# Nanobody mutations at the interface with a Treponema ArnR1-like protein

The target is an ArnR1-like winged helix-turn-helix domain-containing protein from Treponema.

Target sequence (possibly one domain of the protein): MTIADFVNEIMELFIKSASRPDDVLLVRDIFNKFSISQGSEKHLNFIKAVETLKSQGYISIEKRAAGLECLVLTTKGFESIKKVKRILCRSKIL

Starting nanobody, numbered sequentially: DVQLVESGGGLVQPGGSLRLSCAASESIFDSNVMAWYRQGPGEQRELVAVIAFNGFKIYADSVKGRFTISRDNAKNMVYLLMSNLRPEDTAVYYCNRDDEAPWGQGTQVTVSS

Predicted complex (target, then binder):
């Protein structure tokens, strides 16, 4: 999986699951879904994809108790997926 | 109001390739969602591909793996690279911004031997 593939998959997960700003994805769930091994090329590309989405203002990162990391959808990120959801709903894909 | 001009359509044999272009009269930026649609003879317009901010992309199942959507914000352009074309891909292809812009005239793609 490339950096672009991870950008796409992260946003697709938010499209499927998020209903409001500040909805989260657990990093461990992403690692499990895509079989990401710590220190792998996939892991590096995932980190770079997260940095890209964060620098663009679409997500933030939150570290919870016990080291549980979350990707947090920002208001800007939520407004962007709303437009995509609208188009998909009109086209009967969602 | 943005105006969108589709081009690059034509007649191509099955298995062939085409690249469609969509020129926007105004900036397309990372906050806009650009999409390609198509309308076959006697059919409703259907979504083909979406490209959103940051390069996020979704494809209709019928074209996944054969079509690639892309954009160039500096040139106000959106592209659809179509590969391994089939007769059922025959349609007028349209682009749109945010599914809210006025529709252009589209570009005809005909896949026939």
């Amino acid at each position: 999986m490339t950096i672009a593939d991870f950008v796409n998959e992260i946003m697709e997960l938010f499209i499927k699951s998020a209903s409001r700003p500040d909805d989260v994805l657990l990093v461990r769930d992403i690692f499990n879904k895509f079989s990401i091994s710590q220190g792998s090329e996939k892991h590096l590309n995932f980190i770079k994809a997260v940095e890209t989405l964060k620098s663009q203002g679409y997500i933030s990162i939150e570290k919870r108790a016990a080291g549980l990391e979350c990707l947090v959808l920002t208001t800007k990120g939520f407004e962007s997926i709303k437009k995509v959801k609208r188009i998909l709903c009109r086209s009967k894909i969602l | 109001d943005v105006q969108l001009v589709e081009s690059g359509g034509g007649l191509v044999q099955p298995g062939g390739s085409l690249r469609l272009s969509c020129a926007a009269s105004e900036s397309i930026f990372d906050s806009n969602v650009m999409a390609w649609y198509r309308q076959g003879p006697g059919e409703q317009r259907e979504l083909v591909a979406v490209i959103a901010f940051n390069g996020f992309k979704i494809y209709a199942d019928s074209v996944k793996g054969r079509f690639t959507i892309s954009r160039d914000n500096a040139k106000n352009m959106v592209y659809l690279l179509m590969s391994n074309l089939r007769p059922e891909d025959t349609a007028v292809y349209y682009c749109n911004r945010d599914d809210e812009a006025p529709w252009g005239q589209g570009t005809q793609v005909t896949v026939s031997s």

All structures and outcomes described here are computed, and none has been measured in an experiment.

## CDR1 and the flanks of CDR2

F29S+N54A is a better predicted binder than the starting design and becomes the reference. In CDR2, Asn54 rests against target Gln56, whereas the smaller Ala54 lightly contacts target Val7, Leu53, Gln56 and Tyr58. A methyl group may suit this largely nonpolar site better than an amide. CDR1 position 29 has no consistent contact as Phe or Ser, but the two mutations' contributions cannot be separated.

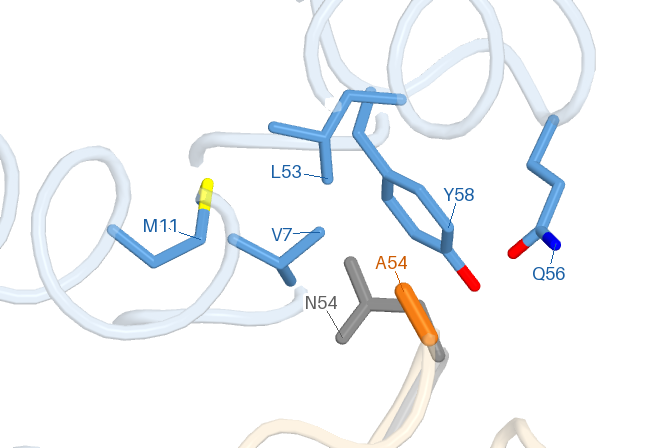
N54A beside target Val7, Leu53, Gln56 and Tyr58, with the old side chain in gray, the new one in orange and target residues in blue. In every panel, a dashed line is a polar contact in that particular model; the text counts only contacts that most of the models share.

S31E+I58V is predicted to improve binding, and both mutations join the reference. Glu31 keeps the backbone hydrogen bond from Ser31 to target Lys83, and Val58, like Ile58, lies against target Leu88. Binder Asp99 also gains packing with target Arg90. Negative charge near Lys83 may help, although these small contact changes do not settle the cause.

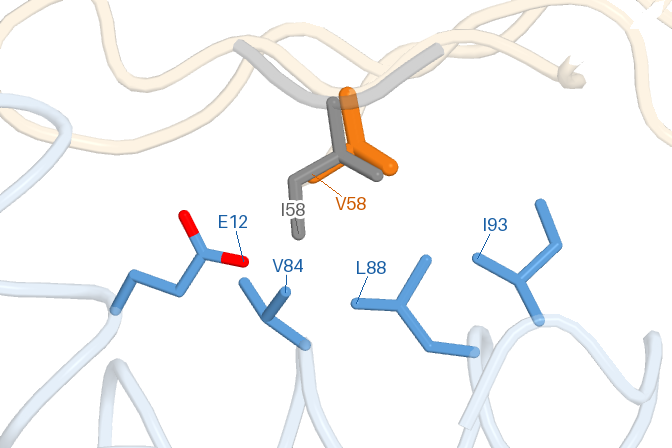
I58V with target Val84, Leu88 and Ile93.

V50Y+V58S is a poorer predicted binder and is dropped. Val50 only grazes target Ile87 and Leu88, while the bulkier Tyr50 presses against target Val84 and Ile87. Ser58 gives up the nonpolar contact with Leu88 and merely brushes target Glu12. The nanobody shifts, gaining contacts around Ile87 but separating its framework Leu47 from target Ser91 and Ile93. Either added bulk or lost hydrophobic packing could be responsible.

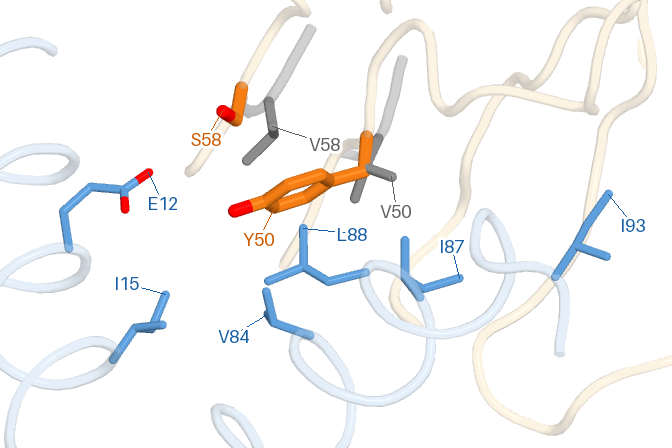
V50Y+V58S with target Glu12, Val84, Ile87 and Leu88.

## CDR3 and the center of CDR2

D98N leaves predicted binding about the same, so the reference keeps Asp98. The neutral amide loses the packing and salt bridge with target Lys83 and makes only a faint contact with target Ile87. That salt bridge therefore appears dispensable.

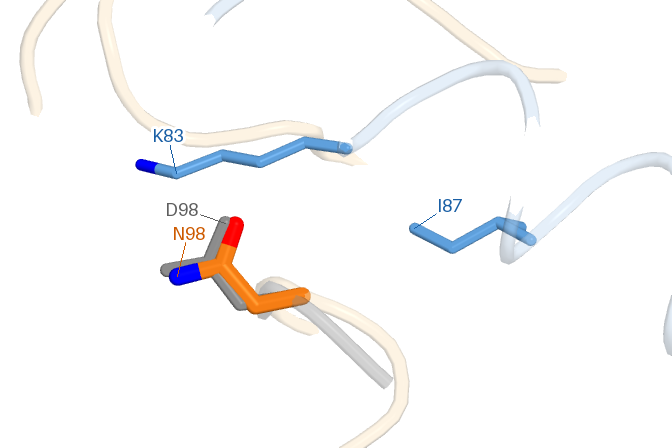
D98N with target Lys83 and Ile87.

G55T+K57D is predicted to impair binding and is not retained. Thr55 forms a hydrogen bond to target Asn8, which Gly55 hardly reaches, but Asp57 loses the backbone hydrogen bond from Lys57 to the same residue. Binder Ala54 also leaves target Tyr58. Replacing the flexible glycine may reshape the CDR2 turn, though the charge reversal could matter too.

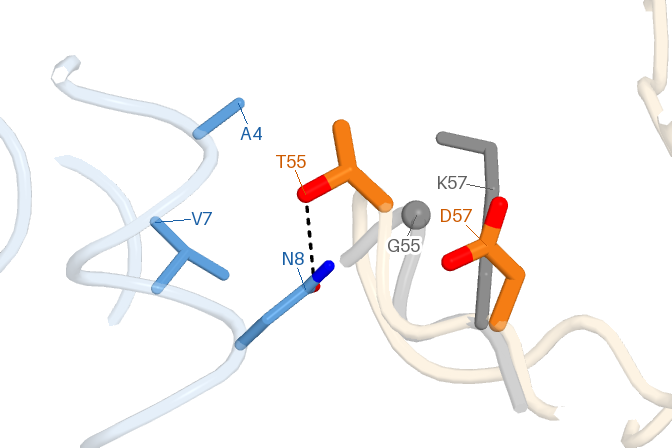
G55T+K57D with target Ala4, Val7 and Asn8.

With F53M alone, the nanobody is a better predicted binder, and this mutant becomes the reference. Met53 contacts the same target residues as Phe53: Met11, Tyr58, Ser80, Ile81 and Val84. Since the partners are unchanged, a plausible explanation is that a flexible hydrophobic chain fits this pocket more comfortably than a rigid ring.

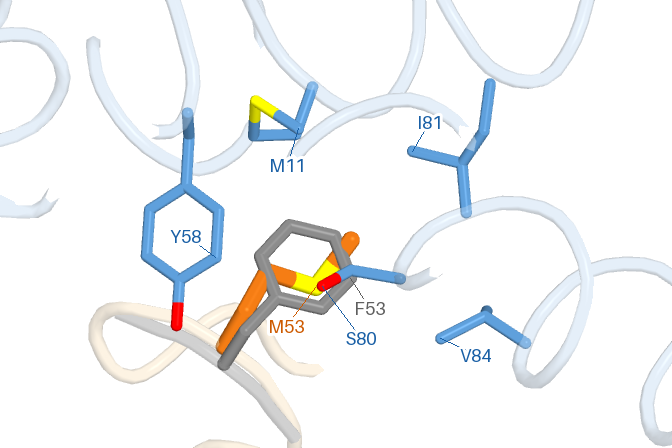
F53M among target Met11, Tyr58, Ser80, Ile81 and Val84.

D30I gives a poorer predicted binder, and Asp30 stays. Both side chains sit at the CDR1 edge of the interface, only skimming target Gln56 and Tyr58. The contacts do not explain the loss.

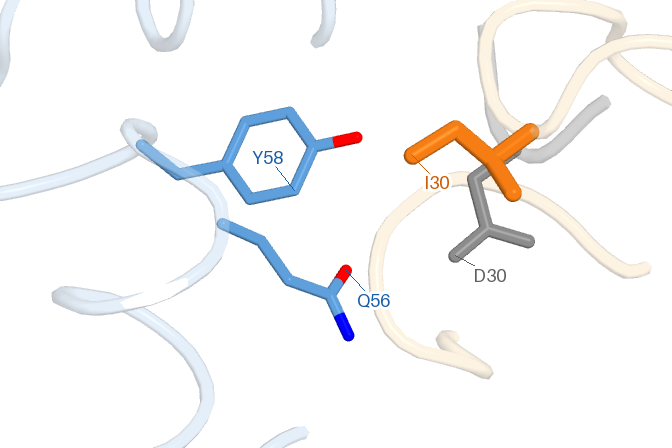
D30I with target Gln56 and Tyr58.

## Charged contacts and the CDR2 turn

G55V+D99V is predicted to impair binding severely and is discarded. Val55 reaches target Val7, but binder Met53 loses target Val84 and binder Ala54 loses target Tyr58. In CDR3, Val99 keeps the contact with target Ile87 but cannot form the aspartate's salt bridge to target Arg90. As with Thr55, a branched residue in place of glycine accompanies a disturbed CDR2 turn.

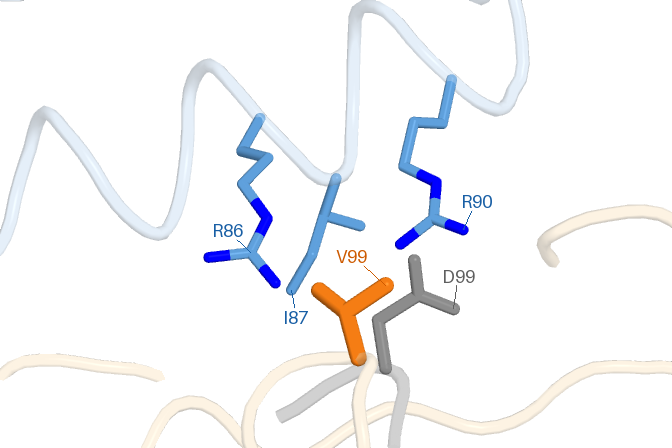
D99V with target Arg86, Ile87 and Arg90.

D98R+D99E, a much poorer predicted binder, is also set aside. Arg98 makes a backbone hydrogen bond to target Arg90, but replaces a salt bridge with a positive charge close to target Lys83 and Arg86. Glu99 remains acidic yet loses both Ile87 packing and the Arg90 salt bridge, and binder Glu31 loses its hydrogen bond to Lys83. Because neutral Asn98 is tolerated, repulsion is a likelier cause than the missing Lys83 salt bridge.

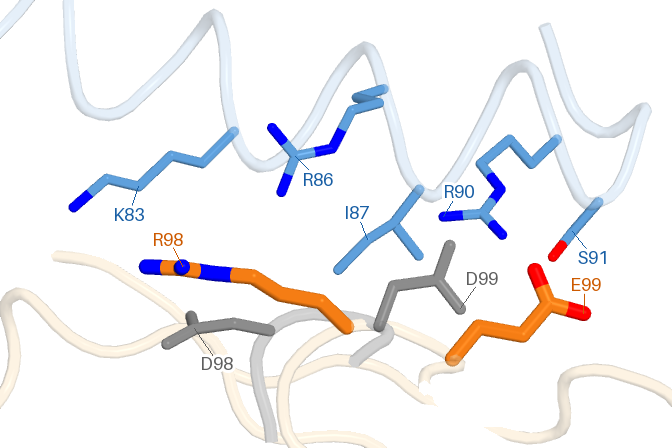
D98R+D99E with target Lys83, Arg86, Ile87 and Arg90.

For A54V+K57Y, the prediction is strongly impaired binding, leaving the reference unchanged. Tyr57 preserves the backbone hydrogen bond to target Asn8 and adds packing against it. Val54 contacts target Gln56 instead of Tyr58, and neighboring binder Met53 loses target Ile81 and Val84. The larger residues may lever Met53 partly out of its pocket.

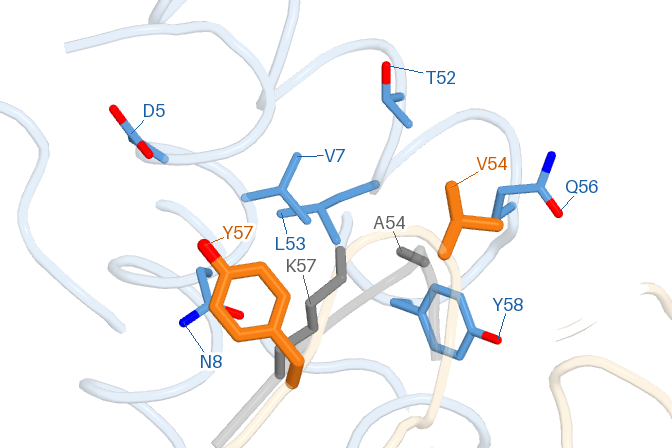
A54V+K57Y with target Val7, Asn8, Gln56 and Tyr58.

## The Met11 and Val84 surface

G55M+F56H is a far poorer predicted binder and is not carried forward. Binder Phe56 covers target Asn8, Met11, Glu12 and Ile15 on one helix and reaches Val84 on another. His56 retains much of this footprint and forms hydrogen bonds to Asn8 and Glu12, but loses Val84. Met55 finds no lasting partner. The new polar bonds apparently do not offset the loss of the phenyl ring, the glycine, or both.

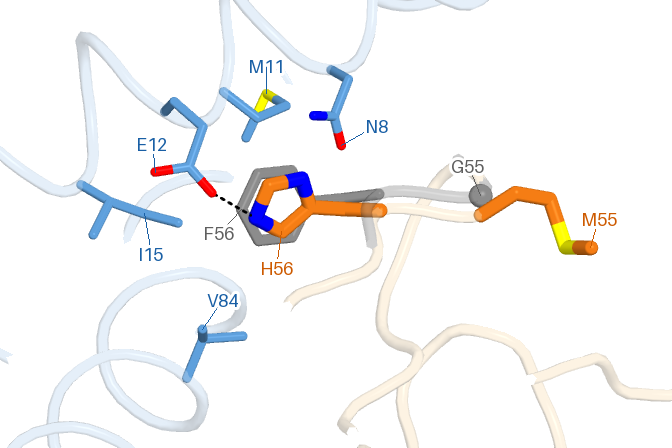
G55M+F56H with target Asn8, Met11, Glu12, Ile15 and Val84.

F56Q by itself is predicted to impair binding sharply, so Phe56 remains. Of the ring's target partners, the glutamine retains only Met11. Target Val84 also loses binder Met53, although it gains binder Val33. This single mutation suggests that a large hydrophobic face at position 56 is central to the interface.

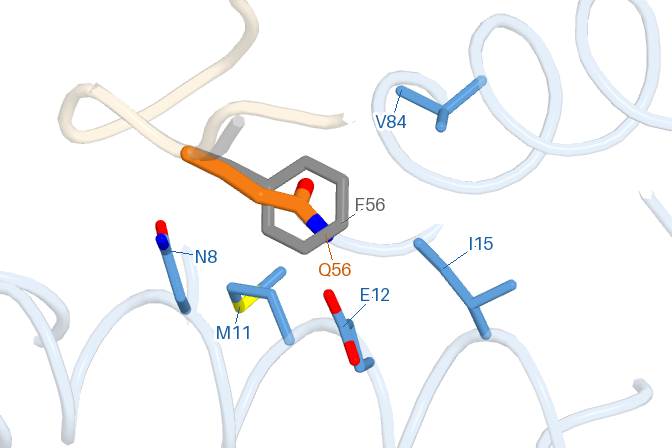
F56Q with target Asn8, Met11, Glu12, Ile15 and Val84.

A52V+D99H yields a much poorer predicted binder and is dropped. Ala52 lies just within reach of target Val84, whereas Val52 meets target Tyr58, and binder Met53 loses target Met11, Ser80 and Ile81. A new salt bridge from binder Asp30 to target Lys76 does not compensate. His99 keeps the contact with target Ile87 and lies against Arg90 without a salt bridge.

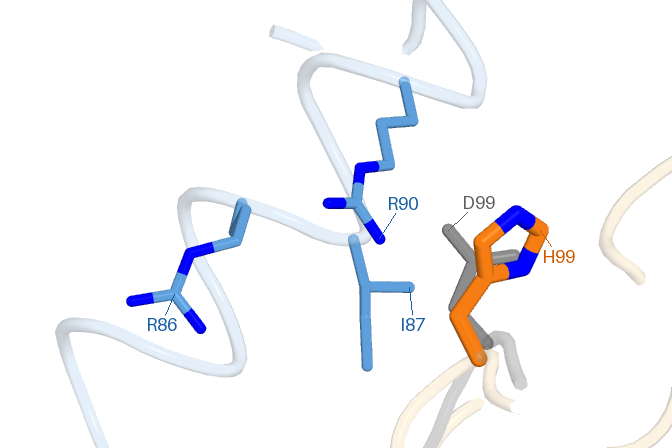
D99H with target Arg86, Ile87 and Arg90.

M53P+D99G is likewise predicted to impair binding greatly and is not kept. Pro53 retains target Tyr58 and Ser80 but misses the hydrophobic Met11, Ile81 and Val84, probably leaving the pocket underfilled. Gly99 trades Ile87 packing and the salt bridge for a backbone hydrogen bond to target Arg90, while binder Glu100 pairs with target Arg86. Either mutation could contribute.

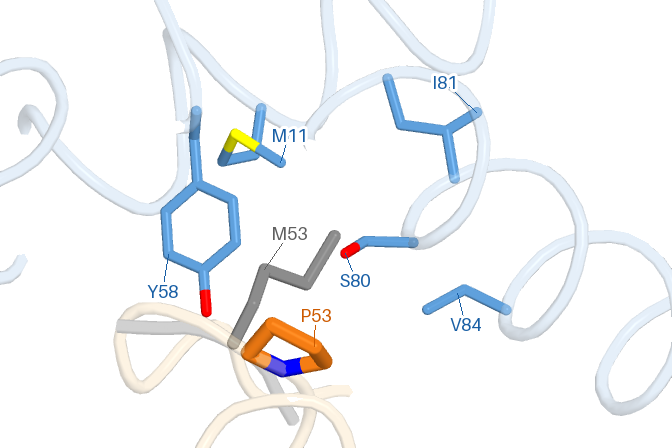
M53P with target Met11, Tyr58, Ser80, Ile81 and Val84.

## The Lys83 to Arg90 helix and the pocket rim

On its own, D99H has little effect on predicted binding, and the reference keeps Asp99. Histidine rests against target Ile87 and Arg90, which apparently makes up for the lost salt bridge. This points to A52V, and the accompanying loss of Met53 contacts, as the main problem in A52V+D99H.

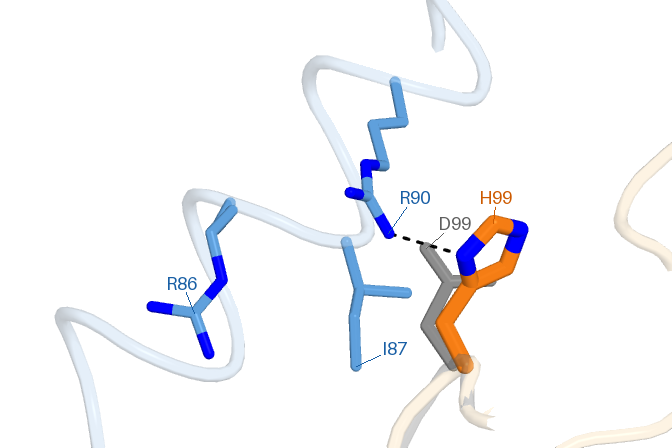
D99H as a single mutation, with target Arg86, Ile87 and Arg90.

D30F+D98M is a far poorer predicted binder and is discarded. Phe30 settles against target Gln56, which Asp30 only skims, and Met98 exchanges the salt bridge for packing with target Lys83 and Ile87. Meanwhile, binder Glu31 loses its hydrogen bond to Lys83 and binder Asp99 loses Ile87. Together with D30I, this hints that position 30 disfavors hydrophobic residues, although Met98 may share responsibility.

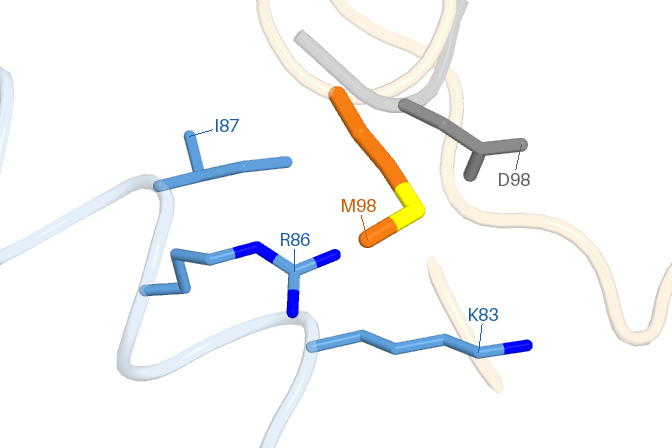
D98M with target Lys83, Arg86 and Ile87.

A54P+F56E is predicted to impair binding heavily, and the reference stands. Pro54 adds target Val7 and Leu53 to the Tyr58 contact. Glu56 forms a hydrogen bond to target Ser80 but keeps only Met11 of the phenylalanine's partners, and binder Met53 loses target Ser80, Ile81 and Val84. The resemblance to F56Q suggests that losing the ring could suffice, leaving proline's effect unknown.

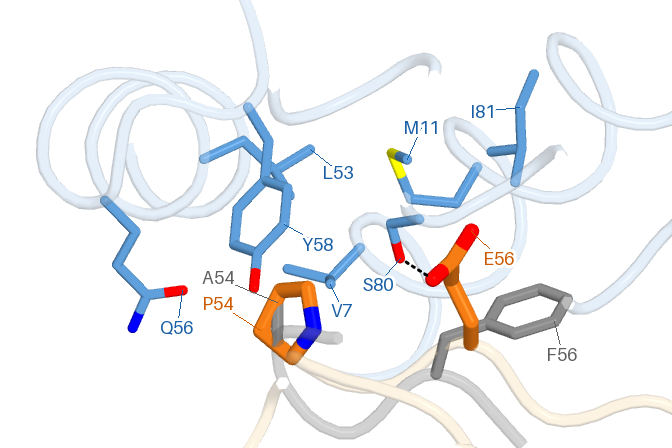
A54P+F56E with target Val7, Met11, Leu53, Tyr58 and Ser80.

A52T+D99N gives a much poorer predicted binder and is not adopted. Asn99 keeps target Ile87 but loses the Arg90 salt bridge. Thr52 makes only light contact with target Ser80 and Val84, yet binder Met53 loses target Met11, Ser80 and Ile81, just as with Val52. A branched side chain at position 52 probably displaces its neighbor.

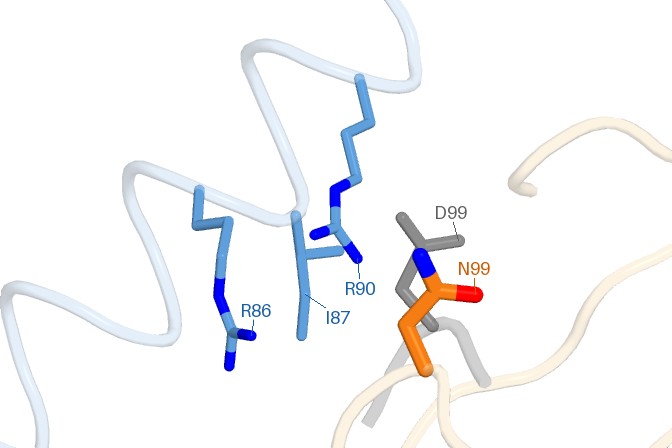
D99N with target Arg86, Ile87 and Arg90.

## The final design and the target's preferences

The best design carries F29S+S31E+F53M+N54A+I58V. It is a far better predicted binder than the starting nanobody, and its interface is modelled with confidence.

Final sequence: DVQLVESGGGLVQPGGSLRLSCAASESISDENVMAWYRQGPGEQRELVAVIAMAGFKVYADSVKGRFTISRDNAKNMVYLLMSNLRPEDTAVYYCNRDDEAPWGQGTQVTVSS

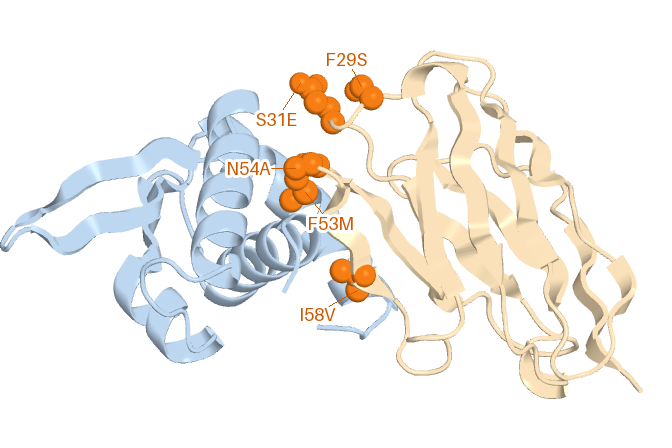
The final complex, with the target in pale blue, the binder in pale orange and side chains that differ from the start as orange spheres.

The predictions favor a hydrophobic CDR2 core. Binder position 53 does best with methionine, in the pocket formed by target Met11, Tyr58, Ser80, Ile81 and Val84, and position 56 with phenylalanine, spanning target Met11, Ile15 and Val84. Small neighbors (Ala52, Ala54 and Gly55) appear to keep both in place, although that evidence comes from paired mutations. Binder Val33, Leu47 and Val58 extend the nonpolar contact over target Ile87, Leu88 and Ile93, while the backbones of binder Glu31 and Lys57 form hydrogen bonds to target Lys83 and Asn8, respectively.

Opposite the target's basic Lys83, Arg86 and Arg90, the predictions favor keeping Asp98 and Asp99, though either Asn98 or His99 is tolerated. They argue against polar replacements for Phe56, extra bulk around Met53, hydrophobic residues at binder position 30 and, more tentatively, positive charge at position 98.